# Mutating a nanobody against Saccharothrix immunity protein 10

The target is immunity protein 10 of a polymorphic toxin system from Saccharothrix.

Target sequence: MVEVTARYFRFVEDEDDEVLEAGFAETEDGTGFVLLIQRSLYEPEEQEVRLGMDTYCLVSGGQSIYGGLRRAIRLDQGLDLTLSSEAAELLELPVDLQVRLDGQVAAAAEVLDALPRIVMWGREEERPELLGFDDGRSQDRPT

Starting nanobody, numbered sequentially rather than by an antibody scheme: DVQLQASGGGSVQAGGSLRLSCVASQNLSNFVILGWYRQVPGSQRERVALIRHGRTSYAGSVEGRFTISRDNAKNSIYLQMNNLKPEDSAVYYCRARYFPEYWGQGTQVTVSS

The two are predicted to dock like this:
Amino acid sequence: MVEVTARYFRFVEDEDDEVLEAGFAETEDGTGFVLLIQRSLYEPEEQEVRLGMDTYCLVSGGQSIYGGLRRAIRLDQGLDLTLSSEAAELLELPVDLQVRLDGQVAAAAEVLDALPRIVMWGREEERPELLGFDDGRSQDRPT
Amino acid sequence: DVQLQASGGGSVQAGGSLRLSCVASQNLSNFVILGWYRQVPGSQRERVALIRHGRTSYAGSVEGRFTISRDNAKNSIYLQMNNLKPEDSAVYYCRARYFPEYWGQGTQVTVSS
């Protein structure tokens, strides 16, 4: 079992860098565990599409990879992630990563609420399975 | 806490060159978005050049004339500016982003006709 702890959370729409970002960090200064999940605010240009940059980007430890999130499960005080083996190897993370959310509840909720907006963007084959994130459609039951 | 110190600005005639430097107080190796931005008074800040996830990009107005680079051993980001034009006159700010994000204080570039 591999568990990491996030105590600091940030969701930002950054017009200067033209990104949406969901951030999880163990420390405020970025030492220890960090996971950033980013997408562009603009439509990728032809060169960016050829380079595979038309999807979200996973960032940890100064490394980044476009795509590679396969599943995210939102829990009461946790976030369980399944990465592709390529992303896990590059980011030096386990394929199955448990993130304990040990910080401000409202800040964590804001980041988790925004996560679908980031990861369900771009190339459909990179979009993860999301569990525990209310998308409205799975809640509708026929009478 | 990381502080970014921007320098290398000054006055130059059109067609000239300048090299801007931005030195960080701490290691930049984890910062995956590094960039230079510029602003003239009364205008929005404008992206000039970025290193984003190991790849460089430039605003169209500077492509082919400006080159961004980084030197992790010196904790520095550079902007080489060639064939400068009067419309390049601005305060230039460096930025570094990982989980924390930081801005430099700016360095003035003035290009005269």

All structures and binding outcomes here are computed predictions, and none has been checked by experiment.

## Trial 1: Asn30 to Ile

What does a hydrophobic side chain do at this CDR1 position?

Prediction: Computed binding stays about level with the parent, the best design so far, which remains the starting nanobody. Asn30 rests against target Gly62, while Ile only grazes it, suggesting that this contact contributes little.

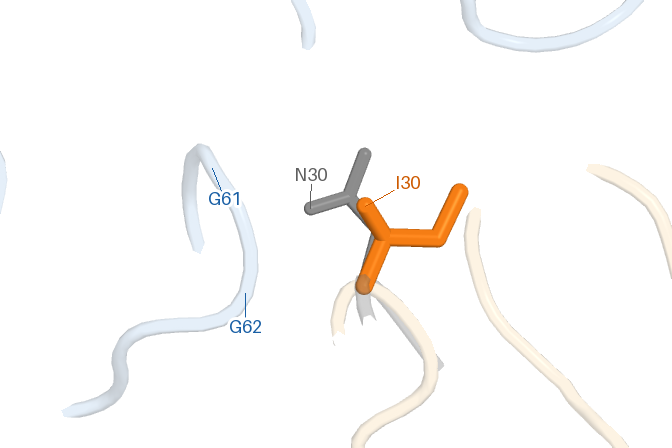
Asn30 to Ile near target Gly61 and Gly62, with the old side chain gray, the new one orange and target residues blue. Each close-up shows one of several predicted models, with close polar atoms joined by dashes; the discussion ignores those that don't recur across predictions.

## Trial 2: Arg97 to Ile

How does CDR3 respond to trading this positive charge for a branched hydrocarbon?

Prediction: Predicted affinity falls sharply, and Arg97 stays. Although close to the like-charged target Arg10, it forms salt bridges with target Asp14, Asp17 and Glu21. With Ile, the nanobody cannot be placed reliably on the target, so pairing with these acids probably helps anchor it.

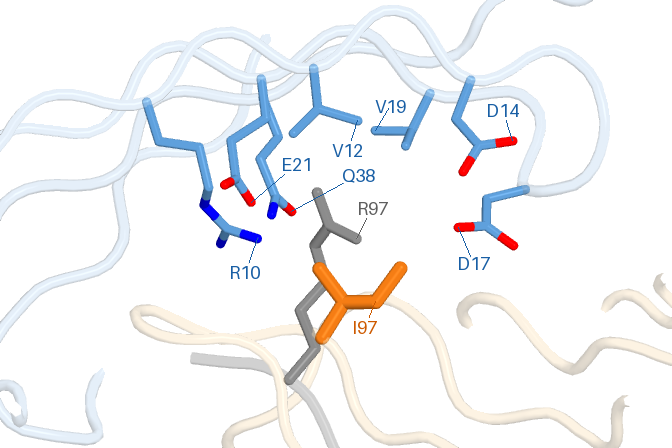
Arg97 to Ile, with target Arg10, Asp14, Asp17 and Glu21.

## Trial 3: Pro100 to Trp

What happens when a large aromatic replaces this CDR3 proline?

Prediction: The mutant scores below the parent and is dropped. Pro100 lies against target Asp29, whereas Trp leans on target Arg10 and hydrogen bonds to the Glu28 backbone. Its bulk may displace its neighbours: binder Tyr98 loses its backbone hydrogen bond to Arg10, and binder Phe99 parts from target Val34 and Leu36.

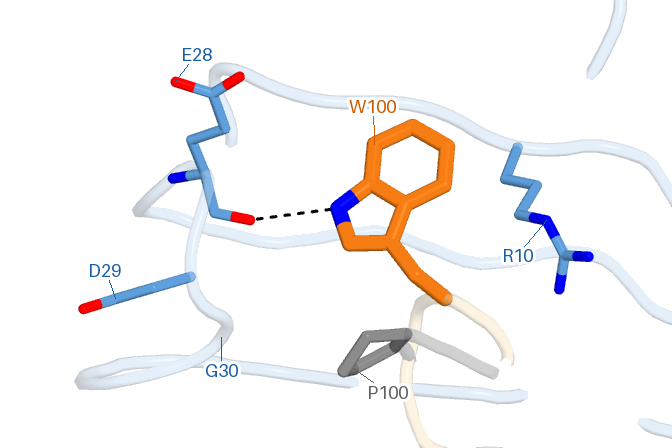
Pro100 to Trp, with target Arg10, Glu28 and Asp29.

## Trial 4: Phe99 to Trp

What follows from enlarging the ring at CDR3 position 99?

Prediction: Computed binding goes up, and this design becomes the parent. Like Phe, Trp contacts target Tyr8, Phe9, Arg10, Gly23, Ala25 and Val34. It gives up target Leu36 and a backbone hydrogen bond to Arg10, but bonds to the backbone of target Glu28. The indole plausibly suits this site by combining a broad nonpolar face with a hydrogen bond donor, though contacts also shift elsewhere.

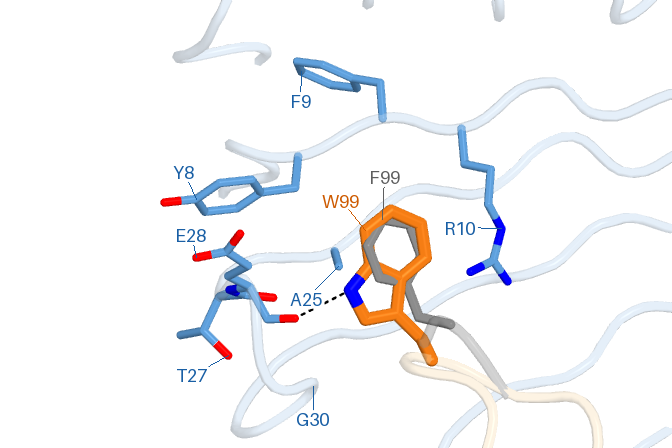
Phe99 to Trp, with target Tyr8, Phe9, Arg10, Ala25 and Glu28.

## Trial 5: His53 to Asn

How does a small amide compare with this CDR2 histidine?

Prediction: It is far inferior by the score, so the parent is unchanged. His53 sits against target Tyr66, and Asn keeps that contact while adding a hydrogen bond to it. Elsewhere, binder Arg97 loses touch with target Val19. These modest changes do not explain so large a drop.

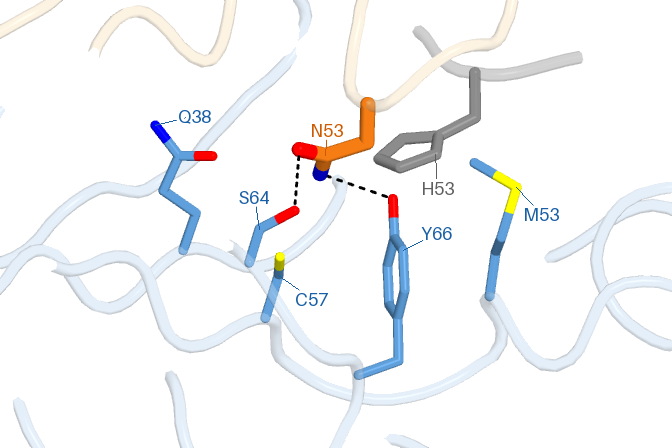
His53 to Asn, with target Gln38, Cys57 and Tyr66.

## Trial 6: Leu50 to Gly

What is the effect of removing this CDR2 side chain?

Prediction: Predicted affinity hardly moves, and Leu50 is retained. Leu lies against target Asp17 and Glu18, while Gly makes no lasting contact. Binder Trp99 picks up target Gly30 and Leu36 as some other contacts lapse. Either these changes offset each other, or Leu adds little beside the acids.

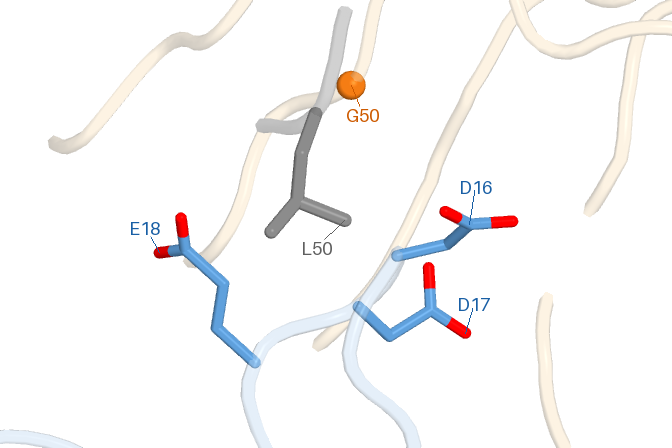
Leu50 to Gly, with target Asp16, Asp17 and Glu18.

## Trial 7: Val32 to Asn and Pro100 to Val

What comes of pairing an amide in CDR1 with a small branched residue in CDR3?

Prediction: The pair is predicted to improve binding, and both mutations enter the parent. Val32 touches target Cys57; Asn instead meets target Val59 and hydrogen bonds to Gln38. Val100 keeps the proline's contact with target Asp29. Binder His53 also regains a hydrogen bond to Gln38 and contact with Cys57. The polar network around Gln38 may be responsible, but neither mutation is tested alone.

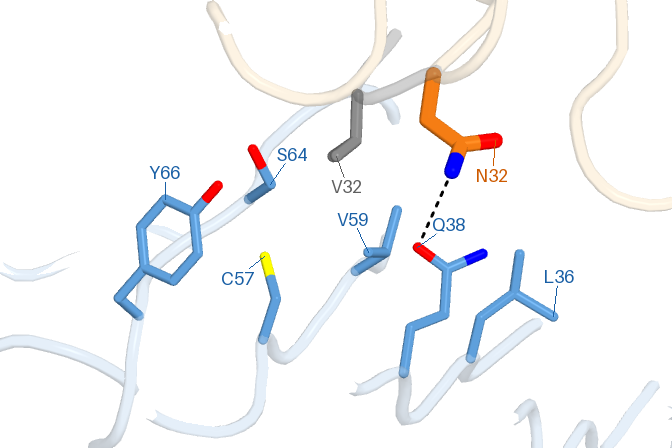
Val32 to Asn, with target Gln38, Cys57 and Val59.

## Trial 8: His53 to Asn

How does this mutation fare in a parent carrying Asn32 and Val100?

Prediction: Predicted affinity rises, and Asn53 is carried forward. Asn preserves the histidine's hydrogen bonds to target Gln38 and Tyr66 and its packing against Cys57 and Tyr66, while releasing Ser64 and Val59. Binder Arg55 gains contact with target Glu48.

The contacts give no clear reason for the gain. Since the same mutation scores far lower in trial 5, its value evidently depends on context, perhaps on Asn32 sharing target Gln38 with it.

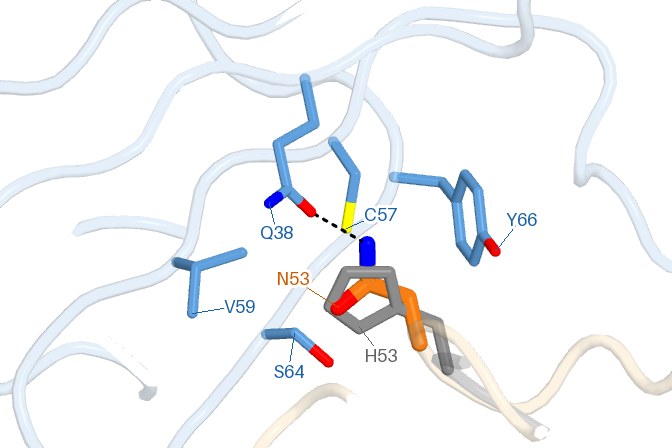
His53 to Asn, with target Gln38, Cys57, Val59, Ser64 and Tyr66.

## Trial 9: Asn30 to Ile

What does Ile30 do now that nearby position 32 has changed?

Prediction: Computed binding is essentially unchanged, and the parent keeps Asn30. A glancing contact with target Gly62 gives way to packing against Gly61. As in trial 1, this target loop seems indifferent to the swap.

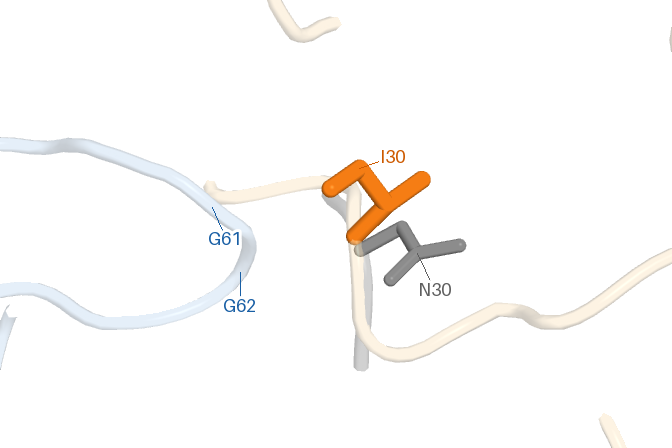
Asn30 to Ile, beside target Gly61 and Gly62.

## Trial 10: Asn30 to Ile and Trp99 to Phe

What if Ile30 accompanies a return to Phe99?

Prediction: Computed binding goes down, and neither mutation is kept. Ile30 again meets target Gly61. Phe99 stays in the tryptophan's site but lacks its hydrogen bond to the target Glu28 backbone and its contacts with target Phe9, Phe24, Asp29 and Leu36. Because Ile30 alone is neutral in this parent, the smaller ring is the likely cause.

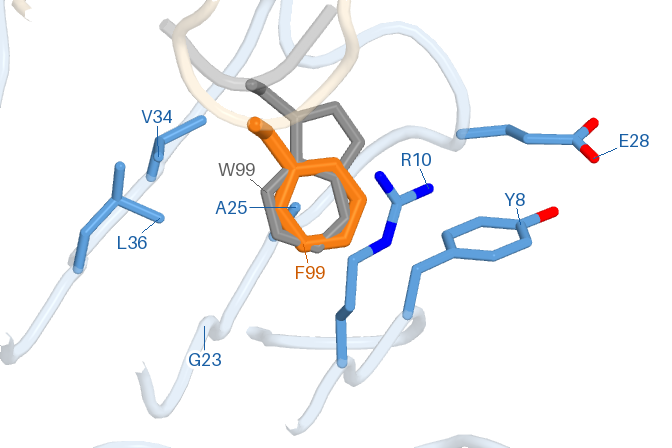
Trp99 to Phe, with target Tyr8, Arg10, Glu28, Val34 and Leu36.

## Trial 11: Arg95 to Ser and Trp99 to Tyr

How do two hydroxyl-bearing replacements affect CDR3?

Prediction: The design scores far below the parent and is discarded. Arg95 forms a salt bridge with target Asp17, whereas Ser has no stable partner. Tyr99 loses the hydrogen bond to the target Glu28 backbone, along with packing against target Tyr8, Phe9, Gly23 and Phe24. Both mutations could hurt, and this trial cannot separate them.

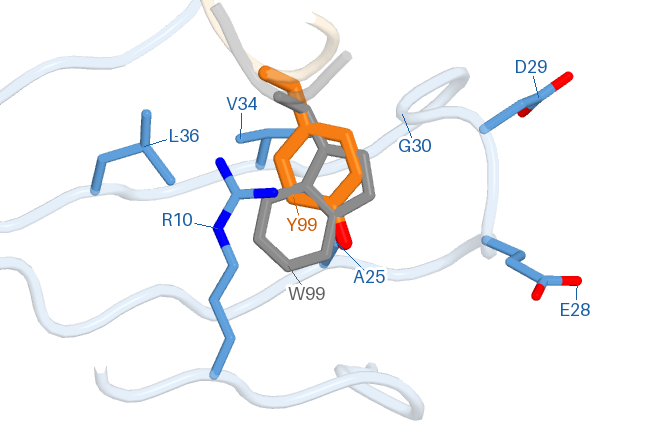
Trp99 to Tyr, with target Arg10, Ala25, Glu28 and Val34.

## Trial 12: Tyr98 to Asn

Does the aromatic ring at CDR3 position 98 matter?

Prediction: The mutant scores about the same as the parent, which keeps Tyr98. Tyr covers target Val34, Leu36, Val59 and Ser60 and hydrogen bonds to the Gly61 backbone, while Asn merely brushes target Arg10 and Leu36. The contacts do not explain this tolerance, a reminder that a well-packed residue is not necessarily essential.

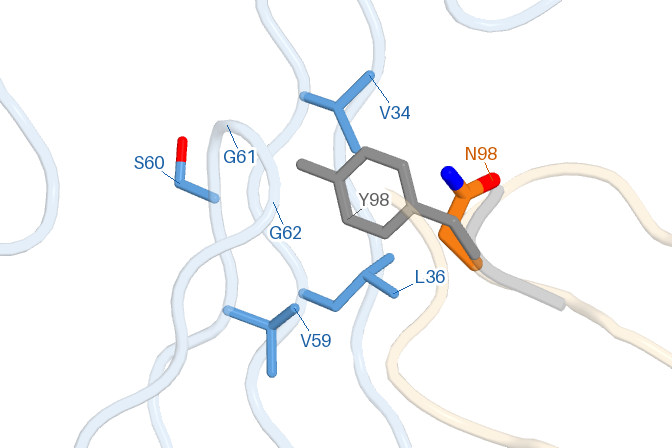
Tyr98 to Asn, with target Val34, Leu36, Val59, Ser60 and Gly61.

## Trial 13: Arg55 to Tyr

What happens when a neutral aromatic replaces this CDR2 arginine?

Prediction: The mutation is predicted to impair binding and is set aside. Arg55 forms salt bridges with target Glu18 and Glu48. Tyr hydrogen bonds to Glu48 and lies against it and target Met53, which apparently does not make up for the lost charge pairing.

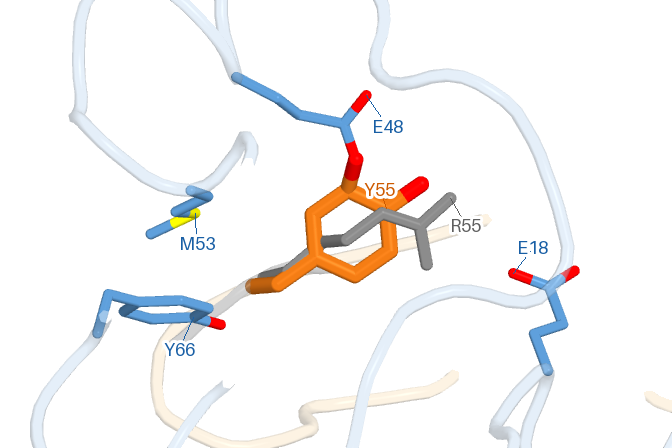
Arg55 to Tyr, with target Glu18, Glu48 and Met53.

## Trial 14: Asn32 to Leu and Ile33 to Phe

How does the interface respond to more hydrophobic bulk in CDR1?

Prediction: Predicted affinity falls steeply, and the parent stands. Leu32 keeps contact with target Val59 and reaches Gly62 and Gln63, but cannot make the amide's hydrogen bond to Gln38. Phe33 keeps target Asp17 and adds Leu36 and Gln38, while binder Asn53 loses its hold on target Tyr66. The pair may disrupt the polar arrangement around Gln38, though neither mutation can be singled out.

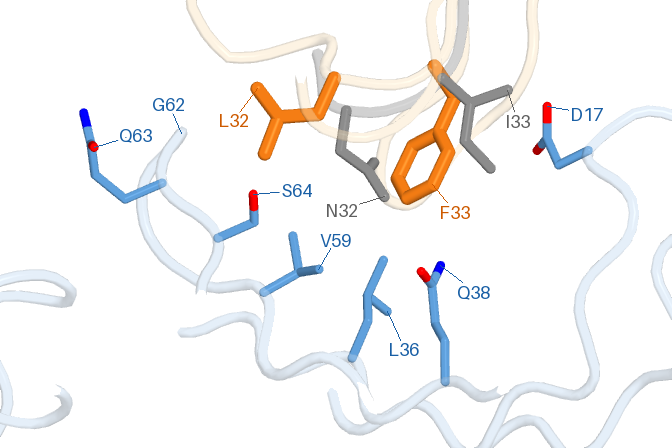
Asn32 to Leu and Ile33 to Phe, with target Asp17, Leu36, Gln38 and Val59.

## Trial 15: Arg52 to Tyr

How does Tyr compare with Arg at CDR2 position 52?

Prediction: Tyr is inferior by the score, so Arg52 remains. Both touch target Val19, but only Arg hydrogen bonds to the backbone of target Asp17 and Glu18. The salt bridge from binder Arg55 to Glu18 also disappears, suggesting that Arg52 helps position this acidic stretch for other partners.

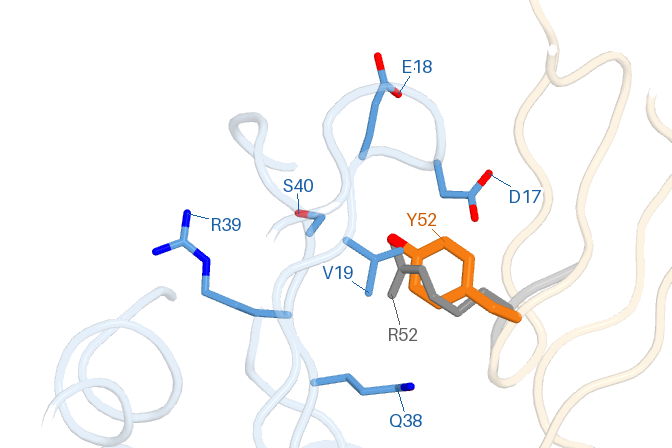
Arg52 to Tyr, with target Asp17, Glu18 and Val19.

## Trial 16: Arg95 to Tyr

What does an aromatic residue do near the base of CDR3?

Prediction: Computed binding goes down by a wide margin, and the mutation is rejected. The salt bridge to target Asp17 vanishes, and Tyr finds no consistent contact. Binder Asn32 also loses its hydrogen bond to target Gln38, and binder Arg47 its salt bridge to target Glu18. Together with trial 11, this points to a need for positive charge here.

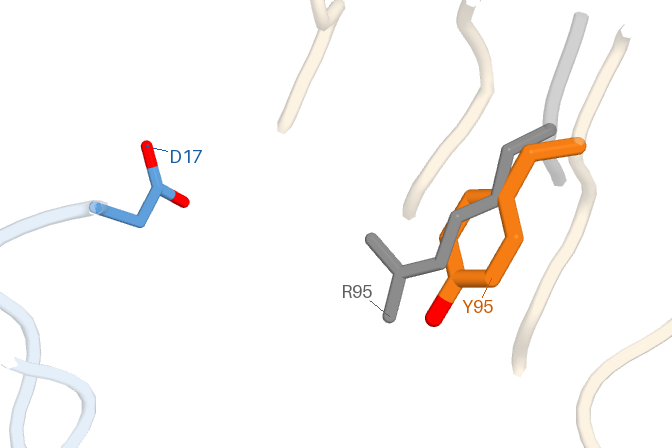
Arg95 to Tyr, with target Asp17.

## The final design: Val32 to Asn, His53 to Asn, Phe99 to Trp and Pro100 to Val

The best design overall is the parent established in trial 8. It scores far above the starting nanobody, and its interface is predicted with confidence.

Final sequence: DVQLQASGGGSVQAGGSLRLSCVASQNLSNFNILGWYRQVPGSQRERVALIRNGRTSYAGSVEGRFTISRDNAKNSIYLQMNNLKPEDSAVYYCRARYWVEYWGQGTQVTVSS

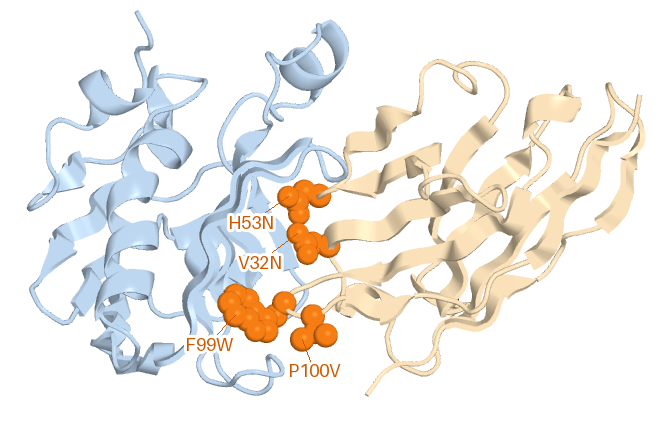
The final complex, with the target pale blue, the binder pale orange and the side chains that differ from the start as orange spheres.

## What this target wants from a binder

The predictions favor arginines facing the target's acidic surface. Binder Arg95 pairs with target Asp17, and Arg97 with Asp17 and Glu21; replacing either brings a large predicted loss. Binder Arg52 donates hydrogen bonds to the Asp17 and Glu18 backbone, and Arg55 bridges to target Glu18 and Glu48. Tyr matches neither.

At binder position 99 they favor Trp, which spreads over the target strands bearing Tyr8, Ala25 and Val34 while bonding to the Glu28 backbone. Near target Gln38 and Tyr66 they favor small polar side chains, Asn32 and Asn53, although Asn53 helps only in the design already carrying Asn32 and Val100. Binder positions 30, 50 and 98 tolerate the replacements tried, without gain.

The predictions argue against neutralizing those arginines, shrinking Trp99, placing Trp at position 100, or adding hydrophobic bulk at positions 32 and 33 together.